The target was the bacterial Bll1572 protein: MITREELYELVWSAPMIKVAEKFDVSGSYLARVCTALRVPRPERGYWAKLAVGKAPKRPALPEPQPGDPIVWSRTDEL

The starting antibody Fv (chains H: and L:, each numbered sequentially; target residues carry no prefix): VH: QVQLVQSGAEVKKPGASVKVSCKVSGYTSTNYALHWVRQAPGKGLEWMGGFEKSLGLTIYAQKFQGRVTMTEDTSTDTAYMELSSLRSEDTAVYYCATEFYDIEEKTPKEPWGQGTLVTVSS VL: QSVVTQPPSVSAAPGQKVTISCSGSSSLIDDFIVSWYQQLPGTAPKLLIYDDSKRPSGIPDRFSGSKSGTSATLGITGLQTGDEADYYCGTDQDSNGFYVFGGGTKLTVL

Modelled complex:
């Protein structure tokens, strides 16, 4: 189980496909988890800009709205 | 085996609505997404929207916002796509597809339904 | 309004190789996840490639995917007549979860 805050730090520390490998899921699936948890992902070109020290500041993690999911677990499949 | 069985072909007049069903069997997990994709005769695939079941997230493609509603009856494991204000250009085969990651086999699985032809003609 | 563009058709002889491109016109696709689909005549599409370059179980290794800059490429080697199909790339657009297919490429095996 991982929180919104933990997922936010992970997806801003490595490319989506690499983060997804750590959880044994596809990058596409993890991207949808980010959308559902309202966790922003790096925009196009972020990793290239980061490599040369020109990455923009990452957006703040928005406040959850009532009823929003705030945790995710890979082990929820039955 | 996961199987998706869709409702039969429909003929509609312009201005009407259509509701296509997709019965999903063989699933016991809530960790899948269900997508609706259409294909006009001789044309390409067009994503209409999707539902991430385990997260309660529904997203409609911008083009269909306001005309499409995607719902699910969990008691029968049946998904529905309803498209309103039909036009002749909505004539297409409508597919449902599920997407999940099989943790044991470490592979994505993406079964598709057989498709439902909806013909809109006057 | 096209986010991704594919050639409308490609052809090659049995045993040969072919590549199918999926390119963004004014957009880079290097931070978006690309999938590839095969649609045999009269059937529903089937996933061939996910996460830019990975094959699901059951997809032979003569199907390959790669991505760089503004384009992604599906490669097919050892062409067989059974590979004659329409091929689509697909990608998520942004954090909003929207999905987009390319226009499709008809592969003819001559």

Nothing here was measured, and all structures and outcomes are computer predictions.

## Mutant 1

L:I33R replaced a CDR-L1 isoleucine lying against M16, I17 and G27, while L:D92Y removed a CDR-L3 salt bridge to R41. With both present, predicted binding appeared diminished. No reliable pose emerged, though a charge may sit badly on that nonpolar patch.

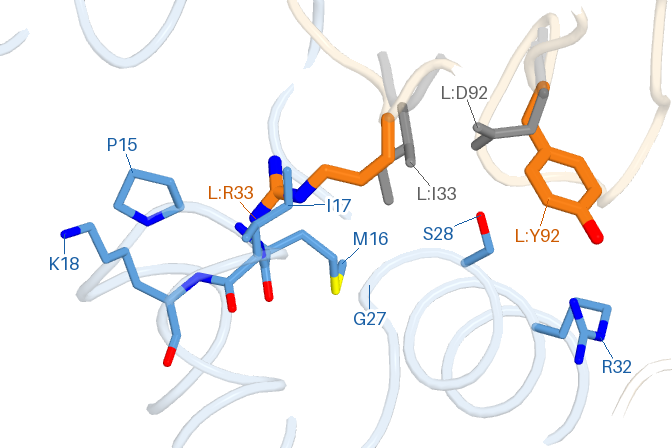
L:I33R and L:D92Y near M16, I17 and R32, with old side chains gray, new ones orange and the target blue. In every panel, a dashed line is a polar contact in that particular model; some don't hold up in repeat predictions, and the text doesn't count them.

## Mutant 2

H:P108I changed a CDR-H3 proline with no stable contact, and L:N96R a CDR-L3 asparagine that grazed T35. Together they shifted predicted binding very favorably and became the baseline. H:I108 packed against V25, while L:R96 remained peripheral. The binder also repositioned, bringing H:Y32 to V25, S26 and Y29. Isoleucine against valine is a plausible hydrophobic gain, although neither substitution was tested alone.

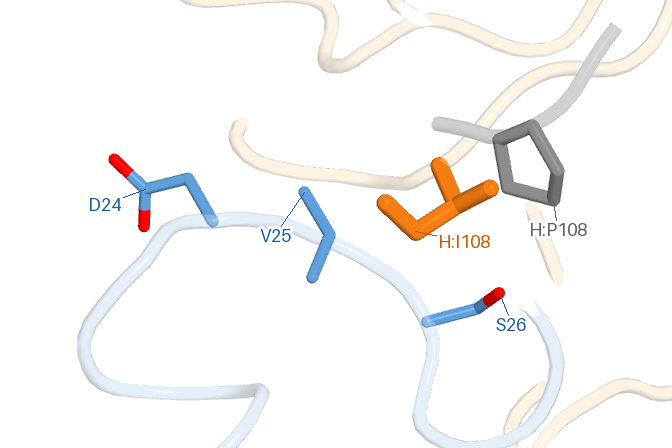
H:P108I beside D24, V25 and S26.

## Mutant 3

H:H35Q altered a hydrogen-bond partner of R32, and L:D31V a residue bonded to the R44 and G45 backbone. In CDR-L2, L:D51H replaced an aspartate bonded to the G27 backbone, and L:D52V one that brushed I17. The predicted advantage went to the baseline by a wide margin. The model could not place this mutant, perhaps because it disturbed several polar anchors.

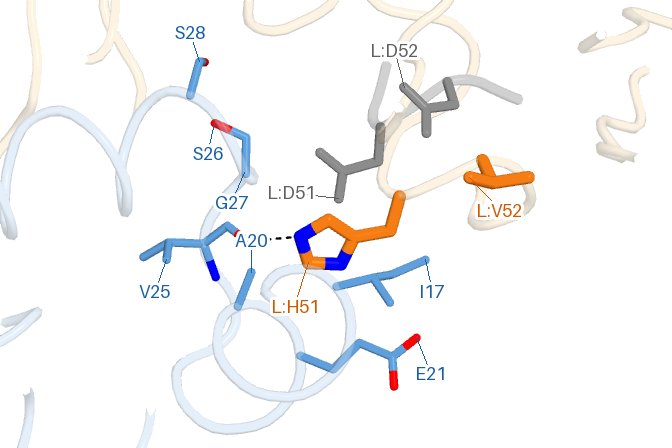
L:D51H and L:D52V near I17, S26 and G27.

## Mutant 4

H:E52M replaced a CDR-H2 glutamate hydrogen-bonded to Y29, and L:I33M the isoleucine on M16 and I17. L:S26W and L:Y99D changed residues at the fringes of R44 and R32, respectively. Once these were in, predicted affinity was much lower. H:M52 lay along Y29, R32 and V33, L:M33 still covered M16 and I17, and L:D99 formed a salt bridge with R32. Those contacts apparently could not offset H:Y32 losing its hold on V25 and S26.

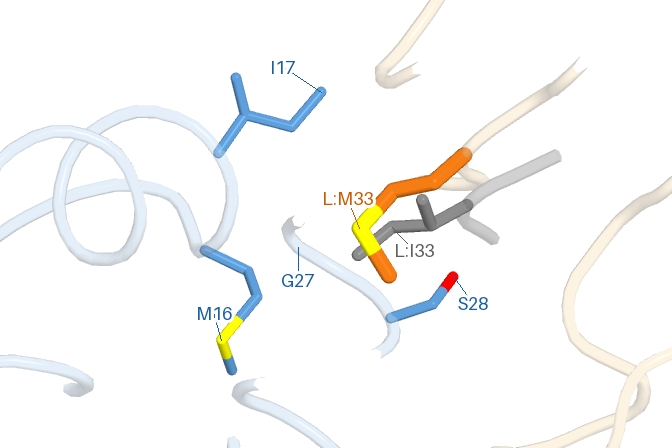
L:I33M against M16, I17, G27 and S28.

## Mutant 5

L:L28N changed a CDR-L1 leucine with no lasting contact, and L:Q93E a CDR-L3 glutamine whose backbone bonded to R41. The modelled association seemed to deteriorate. L:N28 reached R44, but L:E93 let go of R41 and the heavy chain lost hydrogen bonds to Y29 and R32, probably a poor exchange.

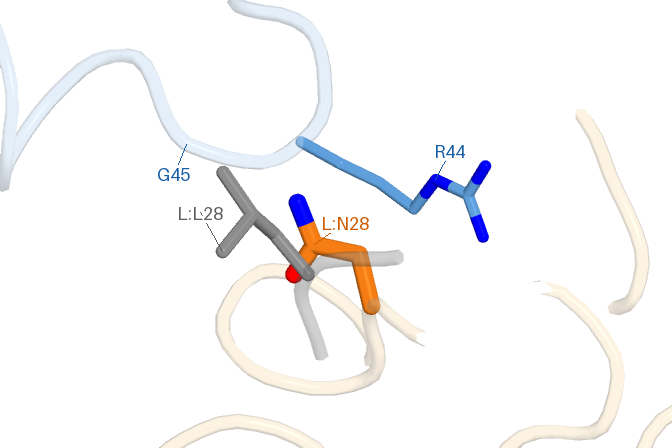
L:L28N beside R44 and G45.

## Mutant 6

H:E52G removed the side chain bonded to Y29. It came with L:D31L at the R44–G45 backbone, L:I33K on the M16–I17 patch and L:D92I at the R41 salt bridge. The predicted change in binding was a large decrease. Without a dependable pose, the cause stayed unclear, though again a charge had replaced a nonpolar contact at L:33.

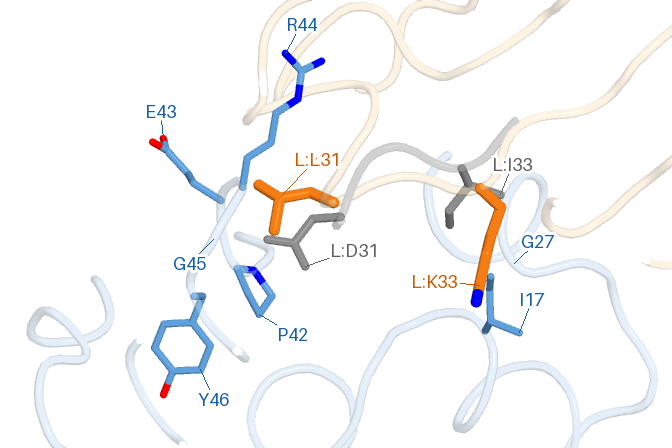
L:D31L and L:I33K near I17, R44 and G45.

## Mutant 7

L:Q93E revisited the glutamine bonded to R41, now with L:Y99F, which took the hydroxyl off a CDR-L3 tyrosine skimming S28 and R32. In their presence, predicted binding appeared weaker. The L:E93 backbone bonded to R44 instead, and L:F99 stayed marginal. H:Y32 lost contacts with V25, S26 and Y29, suggesting a cost across the interface.

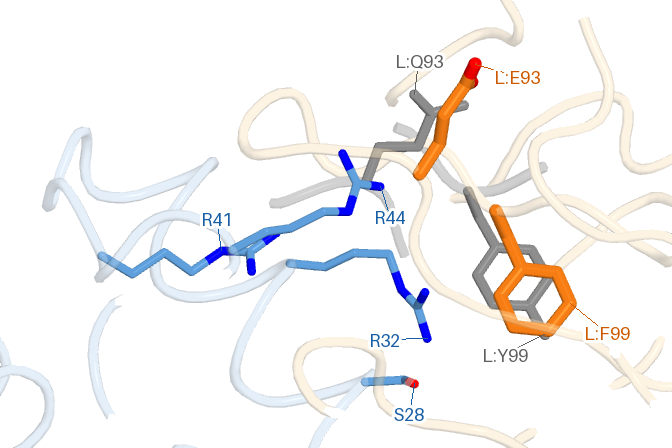
L:Q93E and L:Y99F near S28, R32, R41 and R44.

## Mutant 8

L:D51Q replaced the aspartate bonded to G27, and L:D94S one whose backbone bonded to R41. Alongside came L:F32Y, at a position without steady contact, and the peripheral L:Y99F. Placed in the baseline, they shifted predicted binding very unfavorably. No convincing complex formed, possibly because glutamine could not reproduce the shorter aspartate's fit at G27.

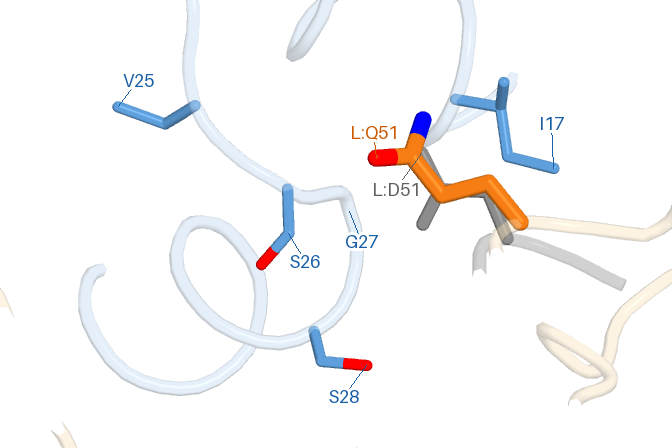
L:D51Q near I17, S26 and G27.

## Mutant 9

H:Y32M replaced the CDR-H1 tyrosine engaging V25, S26, Y29 and R74, while L:D94Y enlarged a CDR-L3 residue at R41. The prediction favored the baseline. The pose moved, and L:Y94 kept its backbone bond while packing against M16, A31 and R41. However, H:M32 made no stable contact and H:H35 lost R32, which may have outweighed that gain.

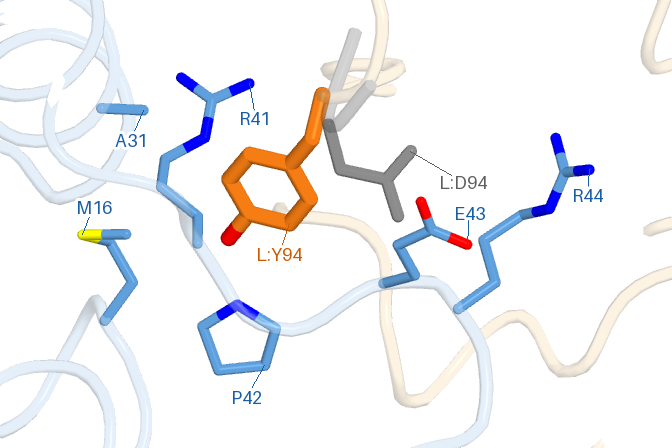
L:D94Y near M16, A31 and R41.

## Mutant 10

In CDR-H2, H:E52W and H:S54V replaced residues hydrogen-bonded to Y29 and the S73 backbone, respectively. L:D92I removed the R41 salt bridge, and H:K109Q changed a lysine with no steady contact. With these in the sequence, predicted affinity was higher, giving a new baseline.

In a shifted pose, H:W52 and H:L55 packed against Y29 and R32, L:I92 against S28 and R32, and H:V54 against D76. H:Y32 gave up its grip. Tyrosine's ring and arginine's long side chain both offer packing surface, which probably suited the new hydrophobic residues.

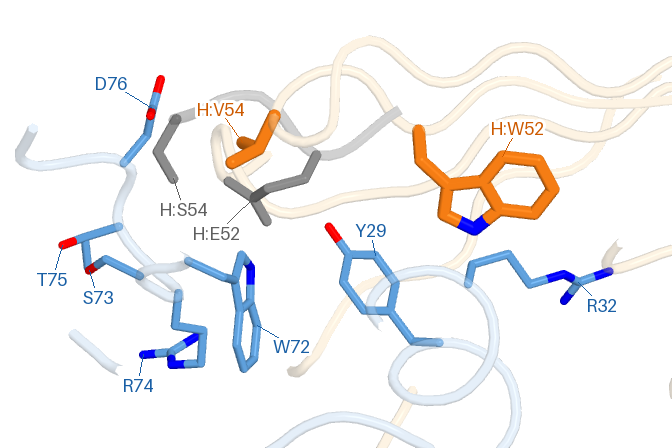
H:S54V and H:E52W near Y29, R32 and D76.

## Mutant 11

H:L55W enlarged a leucine nestled among Y29, R32, V33, A36 and W72, and H:E99Q altered a hydrogen-bond partner of S26. L:I33D charged the position facing M16 and I17, while L:R96Y changed a residue skirting T35. The modelled association seemed to deteriorate sharply, leaving no trustworthy pose. Crowding at H:55 and burying a charge at L:33 were both plausible causes.

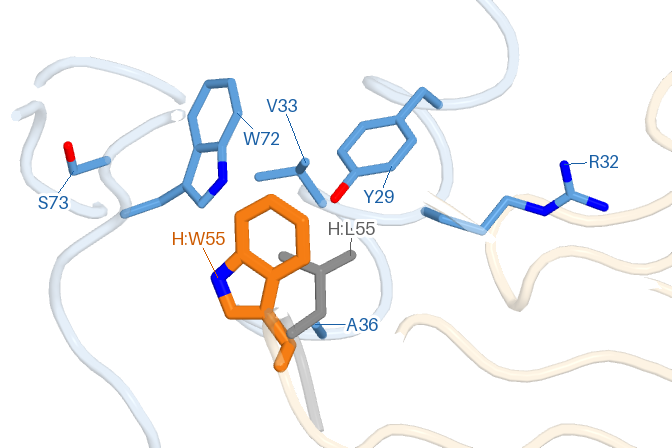
H:L55W among Y29, R32, V33, A36 and W72.

## Mutant 12

H:W52E restored glutamate in place of the tryptophan on Y29 and R32, while L:I92S shrank the isoleucine on S28 and R32. Predicted binding showed a large decrease. H:E52 retained only Y29, L:S92 lost steady contact, and H:L55 came away from Y29, R32 and V33. This suggested that the hydrophobic cluster mattered, without separating the two positions.

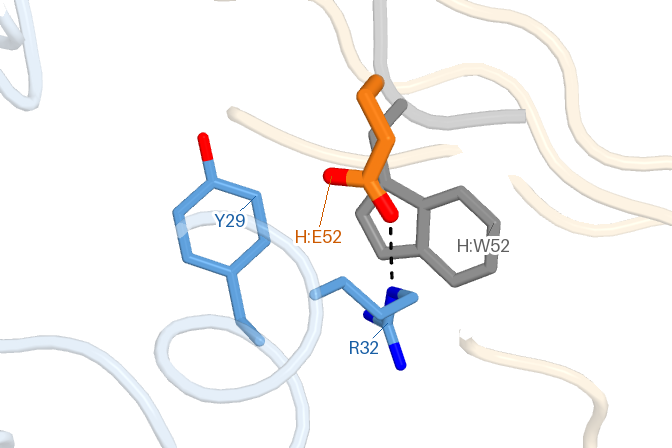
H:W52E beside Y29 and R32.

## Mutant 13

H:Y101T removed a CDR-H3 ring resting on D24, and L:L28N replaced a leucine now lying against R44 and G45. In their presence, predicted binding appeared greatly diminished. The binder found no clear placement, perhaps because both substitutions gave up packing surface.

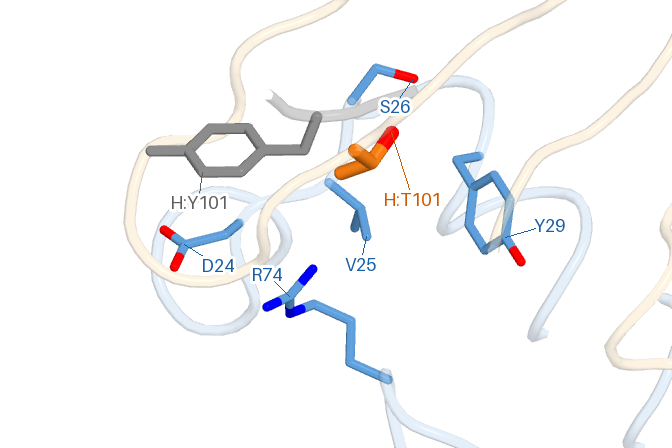
H:Y101T near D24, V25 and S26.

## Mutant 14

In CDR-L1, L:S26Y replaced a serine that grazed R44, and L:F32Q a phenylalanine packed against it. The pair left predicted binding about where it was, and the baseline stayed. L:Q32 lost contact, but the L:Y26 backbone bonded to R44 and L:D30 settled against E43 and R44, apparently an even trade.

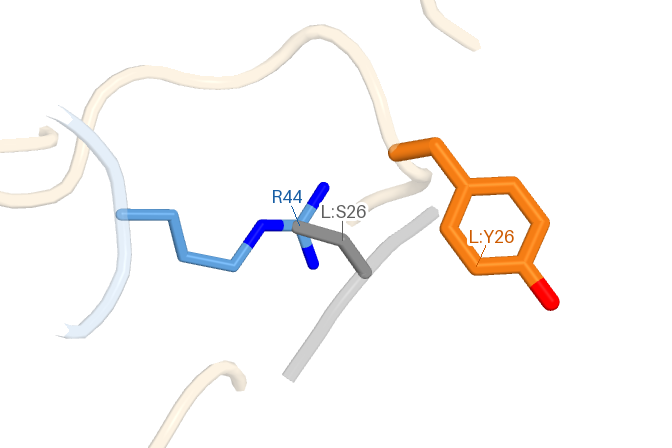
L:S26Y beside R44.

## Mutant 15

L:S26Q changed the same serine near R44, and L:Y99W enlarged the tyrosine at the edge of R32. The predicted advantage went to the mutant, which became the baseline. L:Q26 only brushed R44, and L:W99 only brushed S28 and R32, so the contacts did not explain the gain.

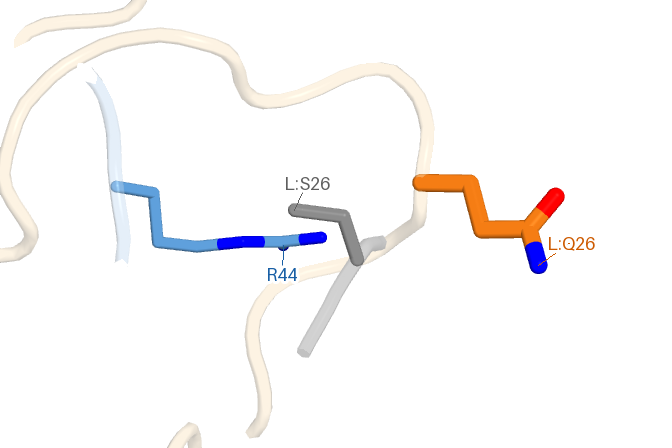
L:S26Q beside R44.

## Mutant 16

In CDR-H1, H:Y32H and H:H35Y changed residues that by now only skimmed Y29 and R32, respectively. Predicted affinity was higher, and both were kept. Neither new residue held a steady contact, but H:L57 gained A36, L:I29 gained E43 and the L:D94 backbone bonded to R41. The benefit may have been indirect, through how the loops sat.

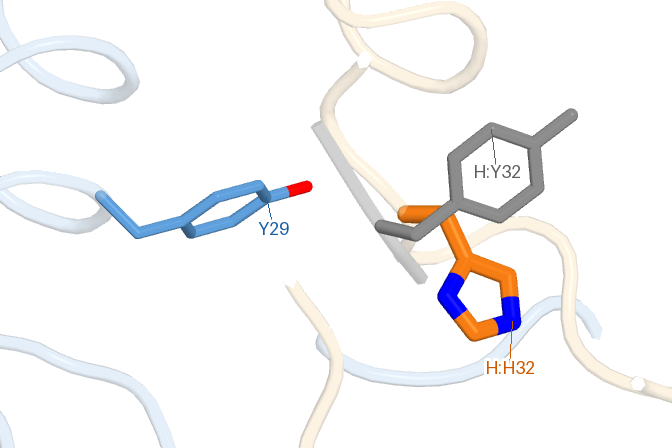
H:Y32H near Y29.

## Mutant 17

H:Y101A trimmed the tyrosine on D24, and L:D51G removed the side chain touching I17 and S26 and bonded to G27. The modelled association seemed far poorer. No credible pose remained, plausibly because support was withdrawn at both ends of the D24–G27 stretch.

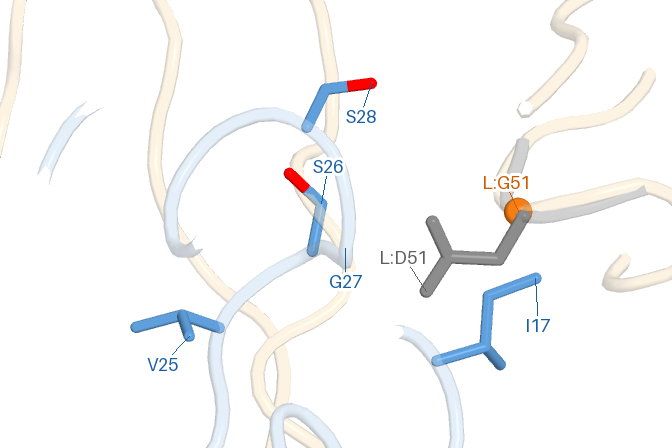
L:D51G near I17, S26 and G27.

## Mutant 18

H:T30R replaced a threonine against D76, and H:L57D a leucine against R32 and A36. L:D30Q removed a salt bridge to R41, and L:D31V changed a residue loosely touching P42–R44 and W47. Predicted binding fell steeply. H:R30 paired with D24 but sat near the like-charged R74, H:D57 barely reached the helix, and L:Q30 bonded to R44 through its backbone. Repulsion and lost packing probably outweighed the new bonds.

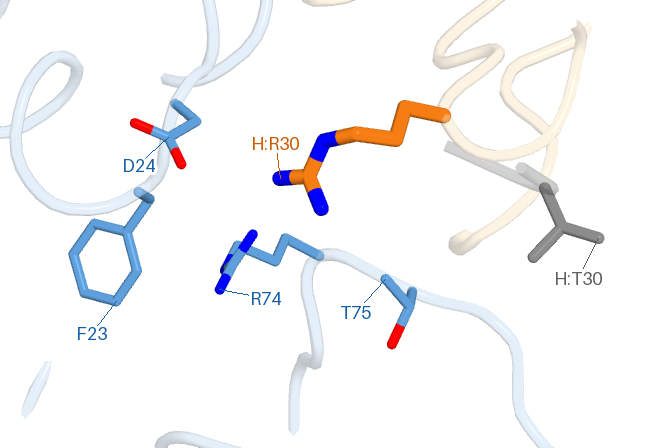
H:T30R near D24 and R74.

## What the predictions favor

The best design was mutant 16, predicted to bind far better than the start. It carried H:Y32H, H:H35Y, H:E52W, H:S54V, H:P108I, H:K109Q, L:S26Q, L:D92I, L:N96R and L:Y99W.

Its sequence: VH: QVQLVQSGAEVKKPGASVKVSCKVSGYTSTNHALYWVRQAPGKGLEWMGGFWKVLGLTIYAQKFQGRVTMTEDTSTDTAYMELSSLRSEDTAVYYCATEFYDIEEKTIQEPWGQGTLVTVSS VL: QSVVTQPPSVSAAPGQKVTISCSGSQSLIDDFIVSWYQQLPGTAPKLLIYDDSKRPSGIPDRFSGSKSGTSATLGITGLQTGDEADYYCGTIQDSRGFWVFGGGTKLTVL

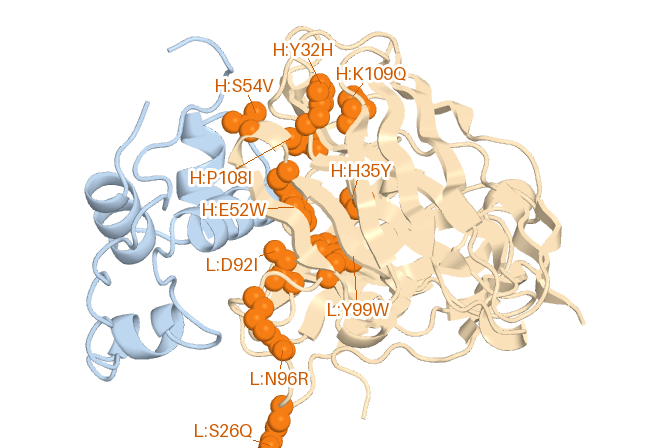
The final complex, with the target pale blue, the binder pale orange and substituted side chains as orange spheres.

Because substitutions always came in groups, preferences at single positions are inferences. The predictions favor hydrophobic packing along the S28–A36 helix: tryptophan at H:52, leucines at H:55 and H:57, and isoleucine at L:92. They also favor isoleucines at H:108 against V25 and at L:33 against M16 and I17, and tyrosine at H:101 against D24.

Around these, the favored design held polar anchors: L:D51 to the G27 backbone, H:E99 to S26, L:D30 to R41 and L:K54 to E21, with light-chain backbone bonds to R41 and R44.

The predictions discourage charging L:33, shrinking H:Y101, or replacing L:D31 or L:D51, since every mutant that did so fared worse. They also argue against trading helix packing for small or charged side chains, because even a new salt bridge did not rescue mutants that lost packing elsewhere.